The target is a HEAT repeat domain-containing protein from Bacteroidales. Its binding site is a mostly helical surface that mixes acidic side chains with nonpolar and aromatic ones, and the binder is a 77-residue minibinder that meets it with two helices.

Target sequence: MNIGELLSQKINLPQIKSVVSWASGSGDNLNMLWGFARSDDRRTSVNALWVMTHLPETDAEWLLSLRDEMIDILLTETDTGKKRMLLHLLREQEYAVGDIRTDFLDYCMSKINSECESYAVRGYCIYAAYKMSRHFPELLSELEGHLYMMQYQPLSPGLKSALRQTKSKISKLKI

Starting binder sequence: MTKQERIQALFAAIYALFIKQGKVLQEFLDAIQALKDSGASEAEVRAKENEMFRTMGRHAEERRPLEDKLKAVEAEN

Predicted starting complex, target first:
């Protein structure tokens, strides 16, 4: 199986899982996969990121090691598919007090009400902003302002759910 | 200052700004709720909401130079 050739074409979920099987648990293959995710070829990079979203928990430490690099790529990325996949991966991370990148926080806050951004990206940004903000009442208040603004927009079912769940979580923390 | 020290100082400055701005936002949220609880008109509530939204825009503008500086420092050799 030529992984680079496979990732450069339209692929399906069984093929994604096949690449996961090839990469998971192998440091060399995982690093090759990350190389494909950084490819200038859009189909290759999006497919590689899609494979990464299916990696099992046993690869979580490897994914964590890429967090800062994934943020750096996201902040300058214009492709909606890549942004969606990167945000999916970053949403699954945990953010300890003192570990928060303010540029990533600002990015996520700015996307919540962005008319130019896909509903999926906006939804992931809400969840990521919450995970980064939850330890600081003042950051939660900034997030609440953005969530309040959402009430004046037509919202997809996914955005309505993200709004409802996040407002509930914030309310419980402010007790 | 080393590159890393300058990066950490910028992180700290941006966080301090977020904290200051969050306190202002909480005051708006409380004021809006108080207006609603007192039965203020829709127009009065909307005026306060619009003031909060404009303030959030100014908050973002205040952070932008620091975020831009951070990006520039991170890009240095």
């Amino acid at each position: 199986m030529n992984i680079g050739e496979l990732l450069s074409q339209k692929i399906n979920l069984p093929q994604i899982k096949s690449v996961v099987s090839w990469a998971s648990g192998s440091g060399d293959n995982l690093n090759m996969l990350w190389g494909f995710a950084r490819s200038d070829d859009r189909r290759t990079s999006v497919n590689a990121l899609w494979v990464m979203t299916h990696l099992p928990e046993t690869d979580a430490e490897w994914l964590l090691s890429l967090r800062d690099e994934m943020i750096d790529i996201l902040l300058t990325e214009t492709d909606t598919g890549k942004k969606r996949m990167l945000l999916h991966l970053l949403r699954e991370q945990e953010y300890a007090v003192g570990d928060i990148r303010t540029d990533f926080l600002d990015y996520c806050m700015s996307k919540i009400n962005s008319e130019c951004e896909s509903y999926a990206v906006r939804g992931y940004c809400i969840y990521a902003a919450y995970k980064m903000s939850r330890h600081f009442p003042e950051l939660l208040s900034e997030l609440e302002g953005h969530l309040y603004m959402m009430q004046y927009q037509p919202l997809s079912p996914g955005l309505k759910s993200a709004l409802r769940q996040t407002k509930s979580k914030i309310s419980k923390l402010k007790i | 200052m080393t590159k890393q020290e300058r990066i950490q100082a910028l992180f700290a400055a941006i966080y301090a700004l977020f904290i200051k701005q969050g306190k202002v936002l909480q005051e708006f949220l409380d004021a809006i709720q108080a207006l609603k609880d007192s039965g203020a008109s829709e127009a009065e509530v909307r005026a306060k909401e619009n003031e909060m939204f404009r303030t959030m825009g100014r908050h973002a503008e205040e952070r932008r130079p620091l975020e831009d500086k951070l990006k520039a420092v991170e890009a240095e050799n």

All structures and binding outcomes here are model predictions, so experiments might show something different. Each design adds one mutation to the working design, the best so far, which is initially the starting sequence.

## Design 1: M56R

Should M56R be considered a gain-of-binding variant? No, it is predicted to lose a great deal of binding. Met56, on the binder's second helix, rests against the target's Gly145, His146 and Met149. With arginine, the model finds no reliable bound arrangement, plausibly because a long, charged side chain fits poorly where the helices come so close.

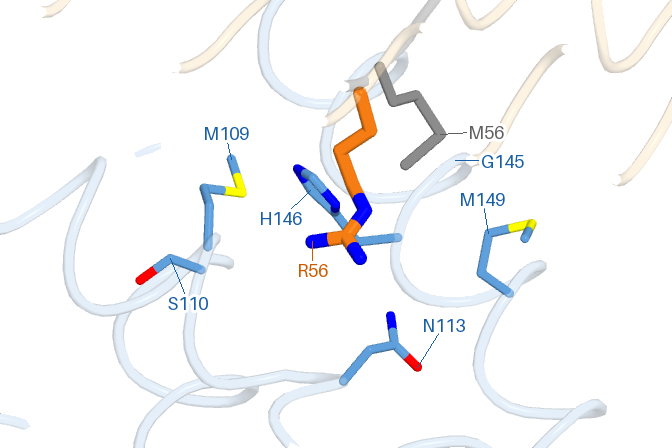
M56R near the target's Gly145, His146 and Met149, with the old side chain gray, the new one orange and target residues blue. Throughout, dashed lines are the polar contacts of just the one model drawn; the text goes by what most predictions agree on, which may be fewer bonds.

## Design 2: L29Y

Would L29Y be considered an affinity-maturing change? No, it sharply erodes predicted affinity. Leu29, on the binder's first helix, lies against the target's Glu144, whereas the tyrosine variant cannot be placed with confidence. The rigid ring may need more room than this spot offers.

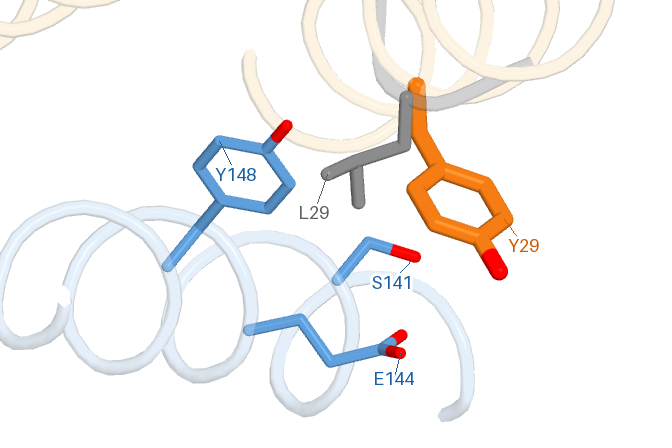
L29Y laid onto the earlier design's pose, beside the target's Ser141, Glu144 and Tyr148.

## Design 3: R63Q

True or false: with R63Q, the binder holds the target as well as the working design does? False; it is predicted to bind far less well. From the second helix, Arg63 forms salt bridges with the target's Asp106 and Glu142. Glutamine is shorter and uncharged, which probably explains why no convincing complex emerges.

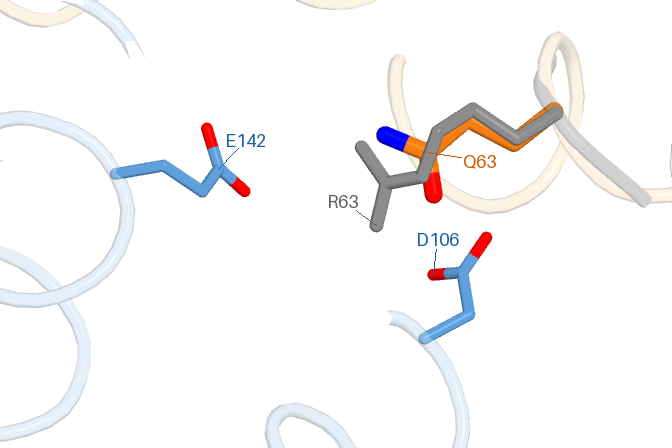
R63Q laid onto the earlier design's pose, with the target's Asp106 and Glu142.

## Design 4: L29F

Is binding preserved in the L29F variant? No, predicted binding is greatly reduced. Trading the leucine that touches the target's Glu144 for phenylalanine again leaves the binder's placement uncertain. Since both aromatics fare badly, the ring is a likelier cause than tyrosine's hydroxyl.

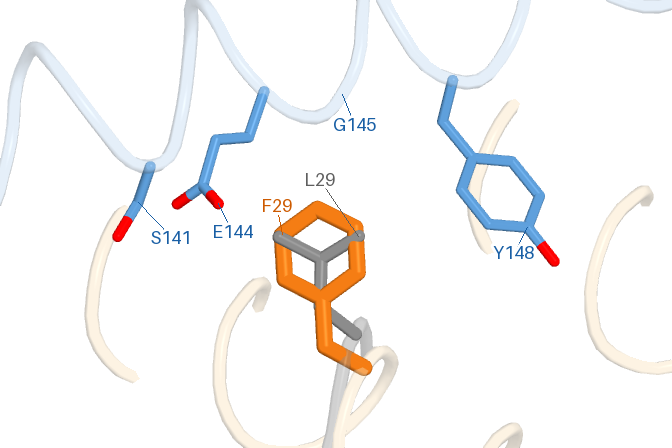
L29F with the target's Ser141, Glu144, Gly145 and Tyr148.

## Design 5: R46M

Does R46M tend to improve or spoil binding? It probably spoils it, though the prediction leaves some doubt. Arg46, on the second helix, leans on the target's Tyr152 and hydrogen bonds to it, while methionine makes no lasting contact. A new contact between the binder's Phe18 and the target's Glu142 does not seem to compensate.

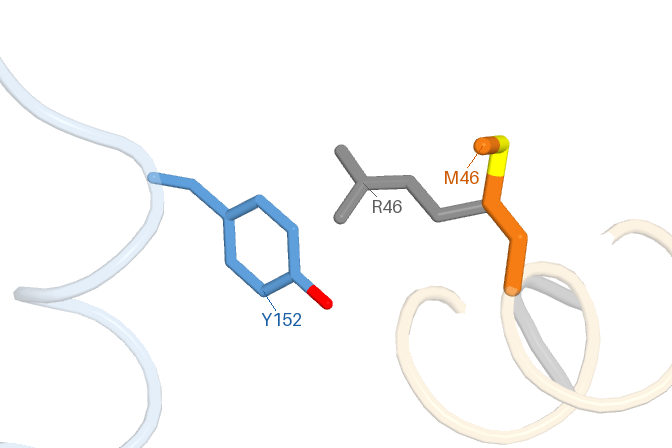
R46M with the target's Tyr152.

## Design 6: E74K

In which direction does E74K push binding? Steeply upward, the model predicts. Near the end of the second helix, Glu74 holds a negative charge close to the target's Asp103. Lysine instead forms salt bridges with the target's Asp72 and Asp103, and turning repulsion into attraction appears to outweigh having the target's Arg101 nearby. The binder's Leu25 also gains contact with the target's Ser141. E74K joins the working design.

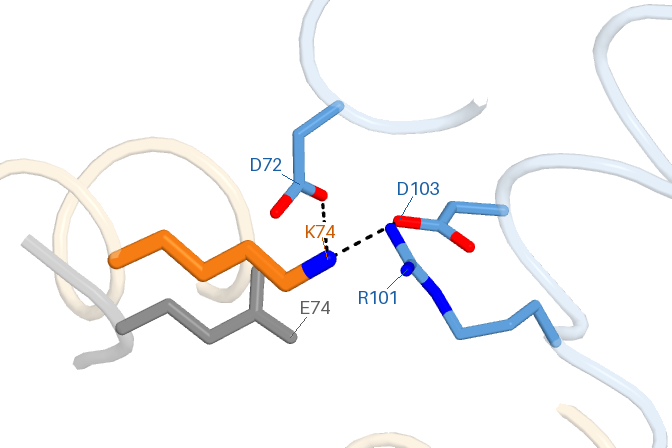
E74K with the target's Asp72, Arg101 and Asp103.

## Design 7: R63Y

Should R63Y count as a gain-of-binding variant? No, the computed loss is large. Tyrosine cannot reproduce arginine's salt bridges to the target's Asp106 and Glu142, and the model settles on no clear binding mode. Together with R63Q, this suggests that the acidic pair needs a positive partner.

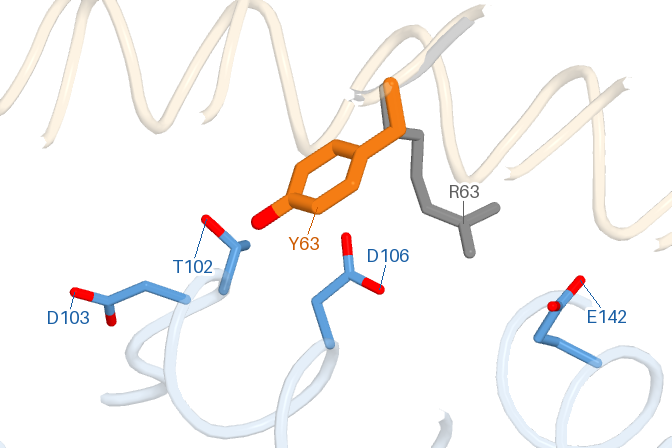
R63Y laid onto the earlier design's pose, near the target's Asp103, Asp106 and Glu142.

## Design 8: Q26Y

Would Q26Y mature affinity? No, predicted affinity stays about flat. Gln26, on the first helix, hydrogen bonds to the target's Ser141 and Lys174, while tyrosine only grazes Ser141. Those bonds may add little, as often happens when water can take their place. The working design keeps glutamine.

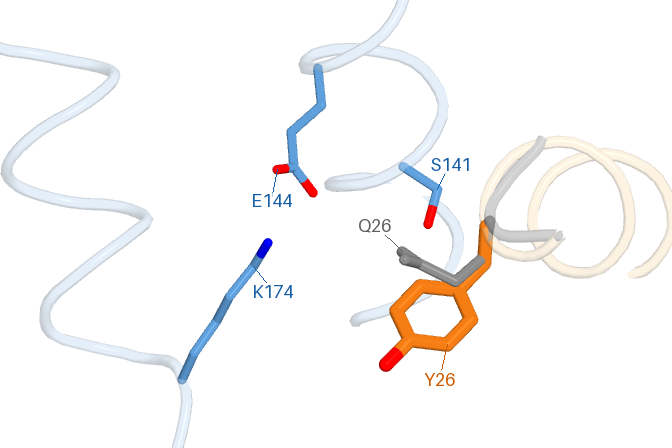
Q26Y with the target's Ser141, Glu144 and Lys174.

## Design 9: Q26R

True or false: with Q26R, the binder no longer matches the working design? True; it is expected to bind much less well. Arginine keeps the hydrogen bond to the target's Ser141 and adds a salt bridge to its Glu144. However, it also brings a positive charge close to the target's Lys174, formerly a hydrogen bond partner. Since uncharged tyrosine is tolerated, that repulsion is a plausible cause.

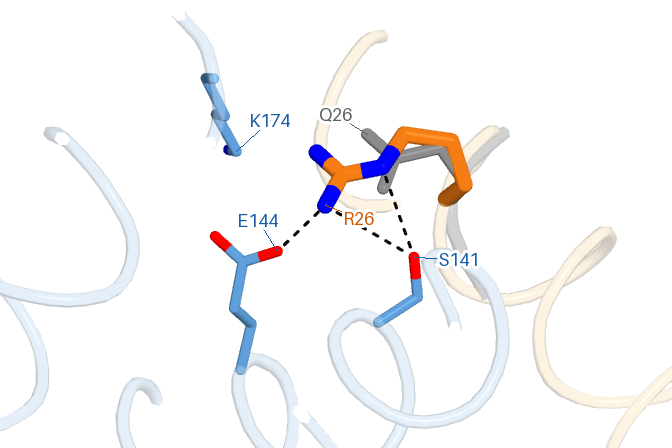
Q26R with the target's Ser141, Glu144 and Lys174.

## Design 10: R46K

Is binding preserved with R46K? Yes, in the model it is essentially preserved. Lysine gives up arginine's hydrogen bond to the target's Tyr152 and hardly reaches that residue. Set beside the probable loss with methionine, this hints that charge or polarity matters more here than the bond itself. Arg46 stays.

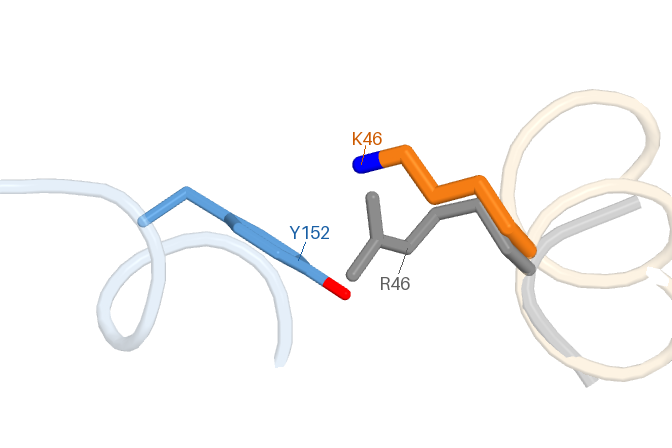
R46K with the target's Tyr152.

## Design 11: K74W

Does K74W tend to improve binding or spoil it? It is predicted to spoil it. Tryptophan lies against the target's Arg101 and removes the pairing of like charges there, but it forfeits the salt bridges to the target's Asp72 and Asp103. Those appear to be worth more than the new packing.

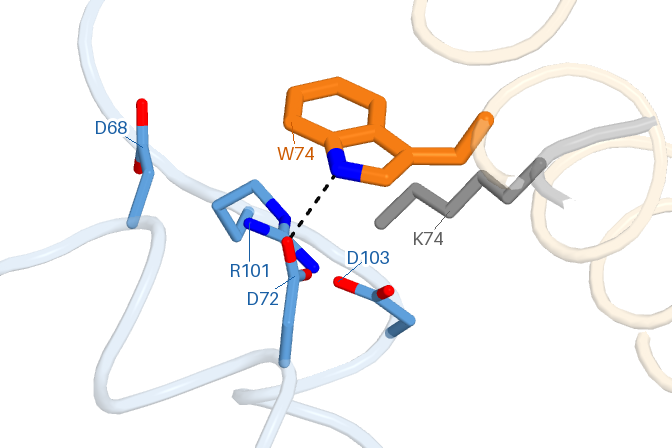
K74W with the target's Asp72, Arg101 and Asp103.

## Design 12: F53M

Which way does F53M push binding? Nowhere much; computed binding stays put. Phe53, on the second helix, touches the target's Tyr148, Met149 and Tyr152, while methionine keeps only the Met149 contact. A nonpolar side chain without a ring seems sufficient, but it brings no gain, so Phe53 remains.

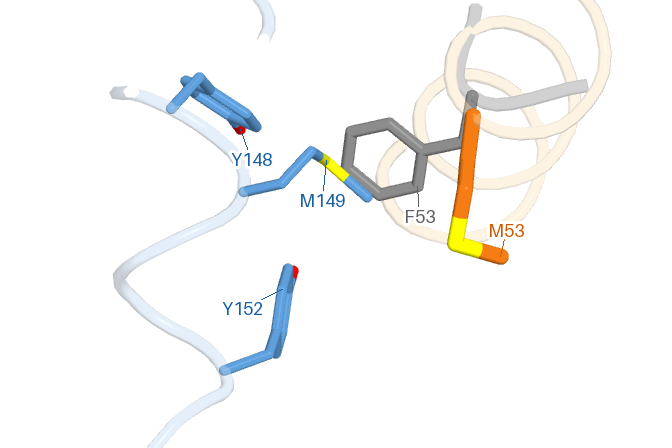
F53M with the target's Tyr148, Met149 and Tyr152.

## Design 13: L70H

Should L70H be considered a gain-of-binding variant? No, its predicted effect is neutral. Leu70, on the second helix, rests on the target's Asp103, whereas histidine finds no consistent partner. Meanwhile, the binder's Phe11 picks up contact with the target's Thr102. Either the changes offset each other or neither matters much, and Leu70 is kept.

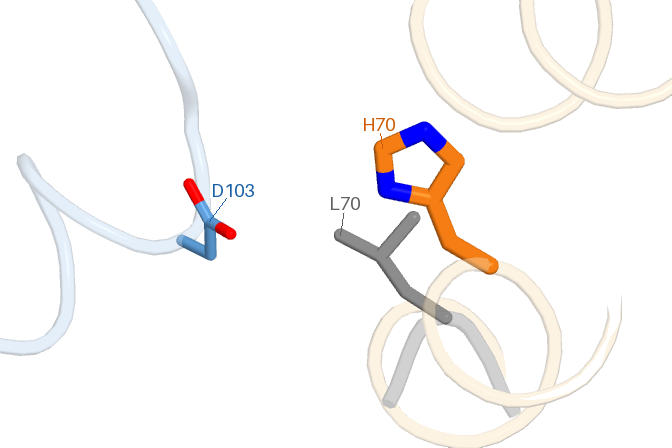
L70H with the target's Asp103.

## Design 14: E49K

Would E49K be an affinity-maturing change? No, it severely erodes modelled affinity. Glu49, on the second helix, nestles against the target's Tyr148 and Tyr152 and hydrogen bonds to both. The lysine variant yields no trustworthy complex, perhaps because its charged amino group cannot accept hydrogen bonds from tyrosine hydroxyls.

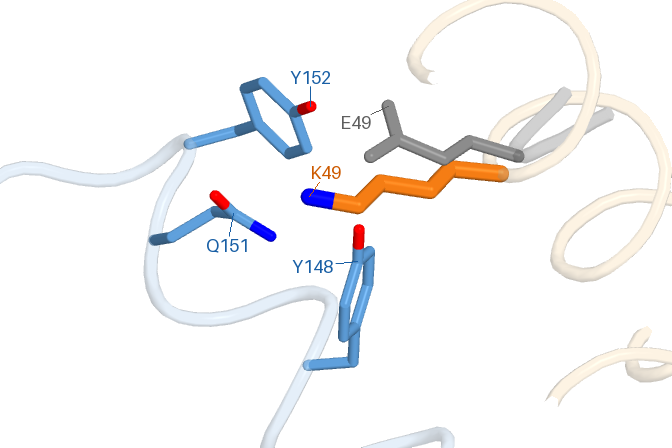
E49K laid onto the earlier design's pose, with the target's Tyr148, Gln151 and Tyr152.

## Design 15: E49M

True or false: the E49M variant binds as well as the working design? False; its predicted binding is far weaker. Methionine could in principle pack against the target's Tyr148 and Tyr152, yet the binder again lacks a dependable placement. With both lysine and methionine faring badly, glutamate's hydrogen bonds or its negative charge look important.

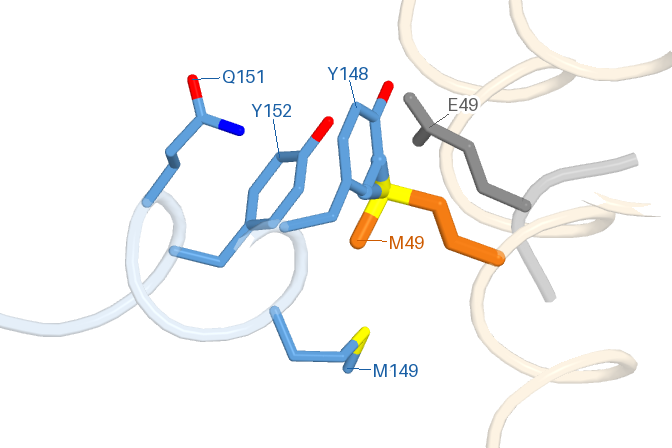
E49M with the target's Tyr148, Met149 and Tyr152.

## Design 16: Y15L

Is binding preserved in the Y15L variant? It is predicted to be preserved and improved. In the working design, Tyr15 on the first helix contacts the target's Thr102 and Phe136. Leucine settles against the target's Phe136 and Leu139, and the binder's Ile19 now reaches Phe136 too. A smaller, wholly nonpolar side chain seems to suit this hydrophobic patch. Y15L is carried forward.

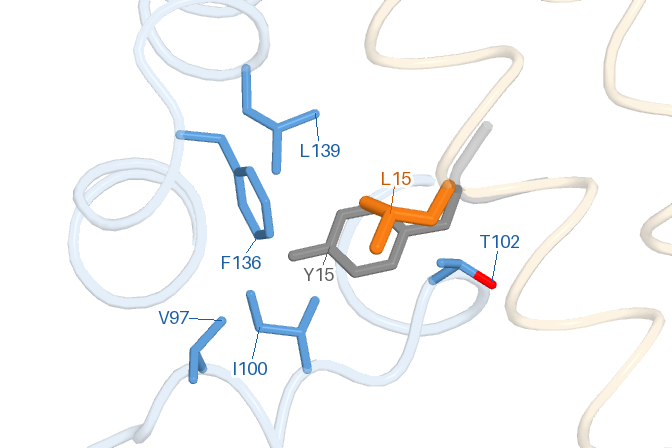
Y15L with the target's Thr102, Phe136 and Leu139.

## Design 17: E67L

Does E67L tend to improve or spoil binding? The model expects it to improve it. Glu67, on the second helix, touches the target's Asp103 and sits near the like charge of its Asp106. Leucine packs against both, probably helping by removing repulsion while keeping contact. Elsewhere, the binder's Phe11 gains a backbone hydrogen bond to the target's Thr102, and its Phe53 gains contact with the target's Tyr148. The binder's Arg63 stops packing against Asp106 but keeps the salt bridge. E67L enters the working design.

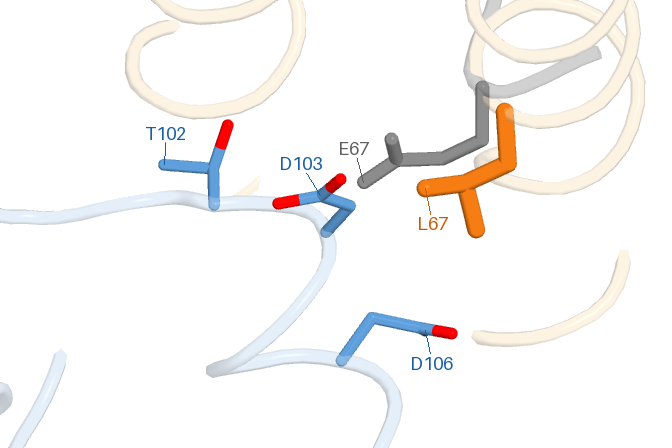
E67L with the target's Thr102, Asp103 and Asp106.

## Design 18: K23S

In which direction does K23S push binding? Neither; predicted binding stays about level. Lys23, on the first helix, lies against the target's Glu138, which serine merely brushes. Despite the opposite charges, the lysine shows no salt bridge, so there may be little to lose. Lys23 stays.

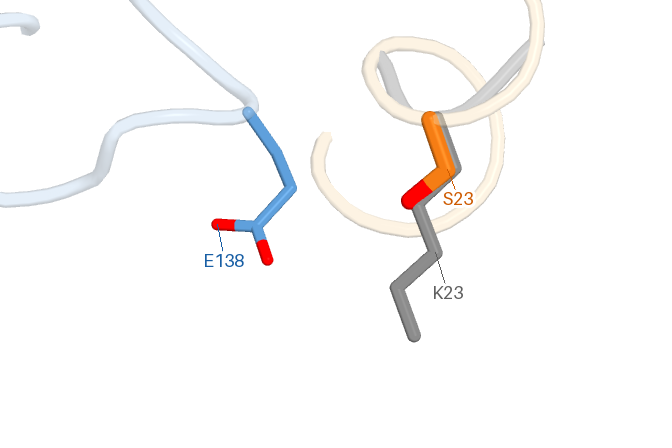
K23S with the target's Glu138.

## What the target wants

The best design overall carries Y15L, E67L and E74K. It has a confidently modelled interface and is predicted to bind far better than the start.

Final binder sequence: MTKQERIQALFAAILALFIKQGKVLQEFLDAIQALKDSGASEAEVRAKENEMFRTMGRHAEERRPLLDKLKAVKAEN

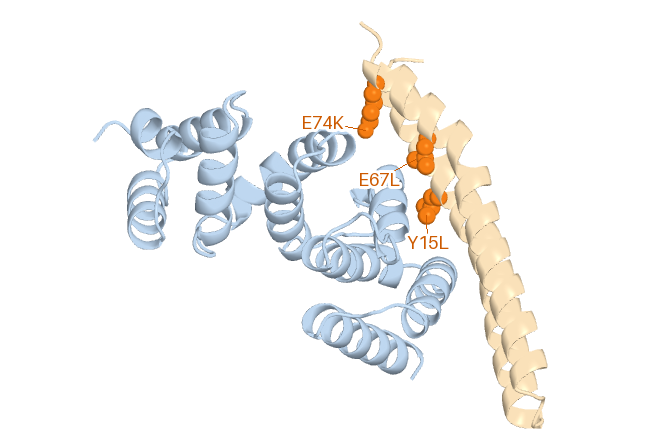
The final complex, with the target pale blue, the binder pale orange and the side chains changed by Y15L, E67L and E74K as orange spheres.

The predictions favor a binder that complements the target's acidic residues. Arg63 bridges the target's Asp106 and Glu142, Lys74 pairs with its Asp72 and Asp103, and uncharged Leu67 sits between these two binder residues. Toward the other end of the same helix, they favor Glu49 as a hydrogen bond acceptor for the target's Tyr148 and Tyr152.

For packing, they favor nonpolar side chains of moderate size: Leu15 against the target's Phe136 and Leu139, Leu29 against its Glu144, and Met56 over its Gly145 and His146. The binder's Phe18 also packs widely, though no design tests it. The binder tolerates serine at 23, tyrosine at 26, lysine at 46, methionine at 53 and histidine at 70, each tried alone.

The predictions argue against glutamate at binder positions 67 and 74, aromatic rings at 29, and arginine at 26 or 56. They also argue against giving up the charged side chains of Glu49, Arg63 and Lys74, and probably the positive charge at 46.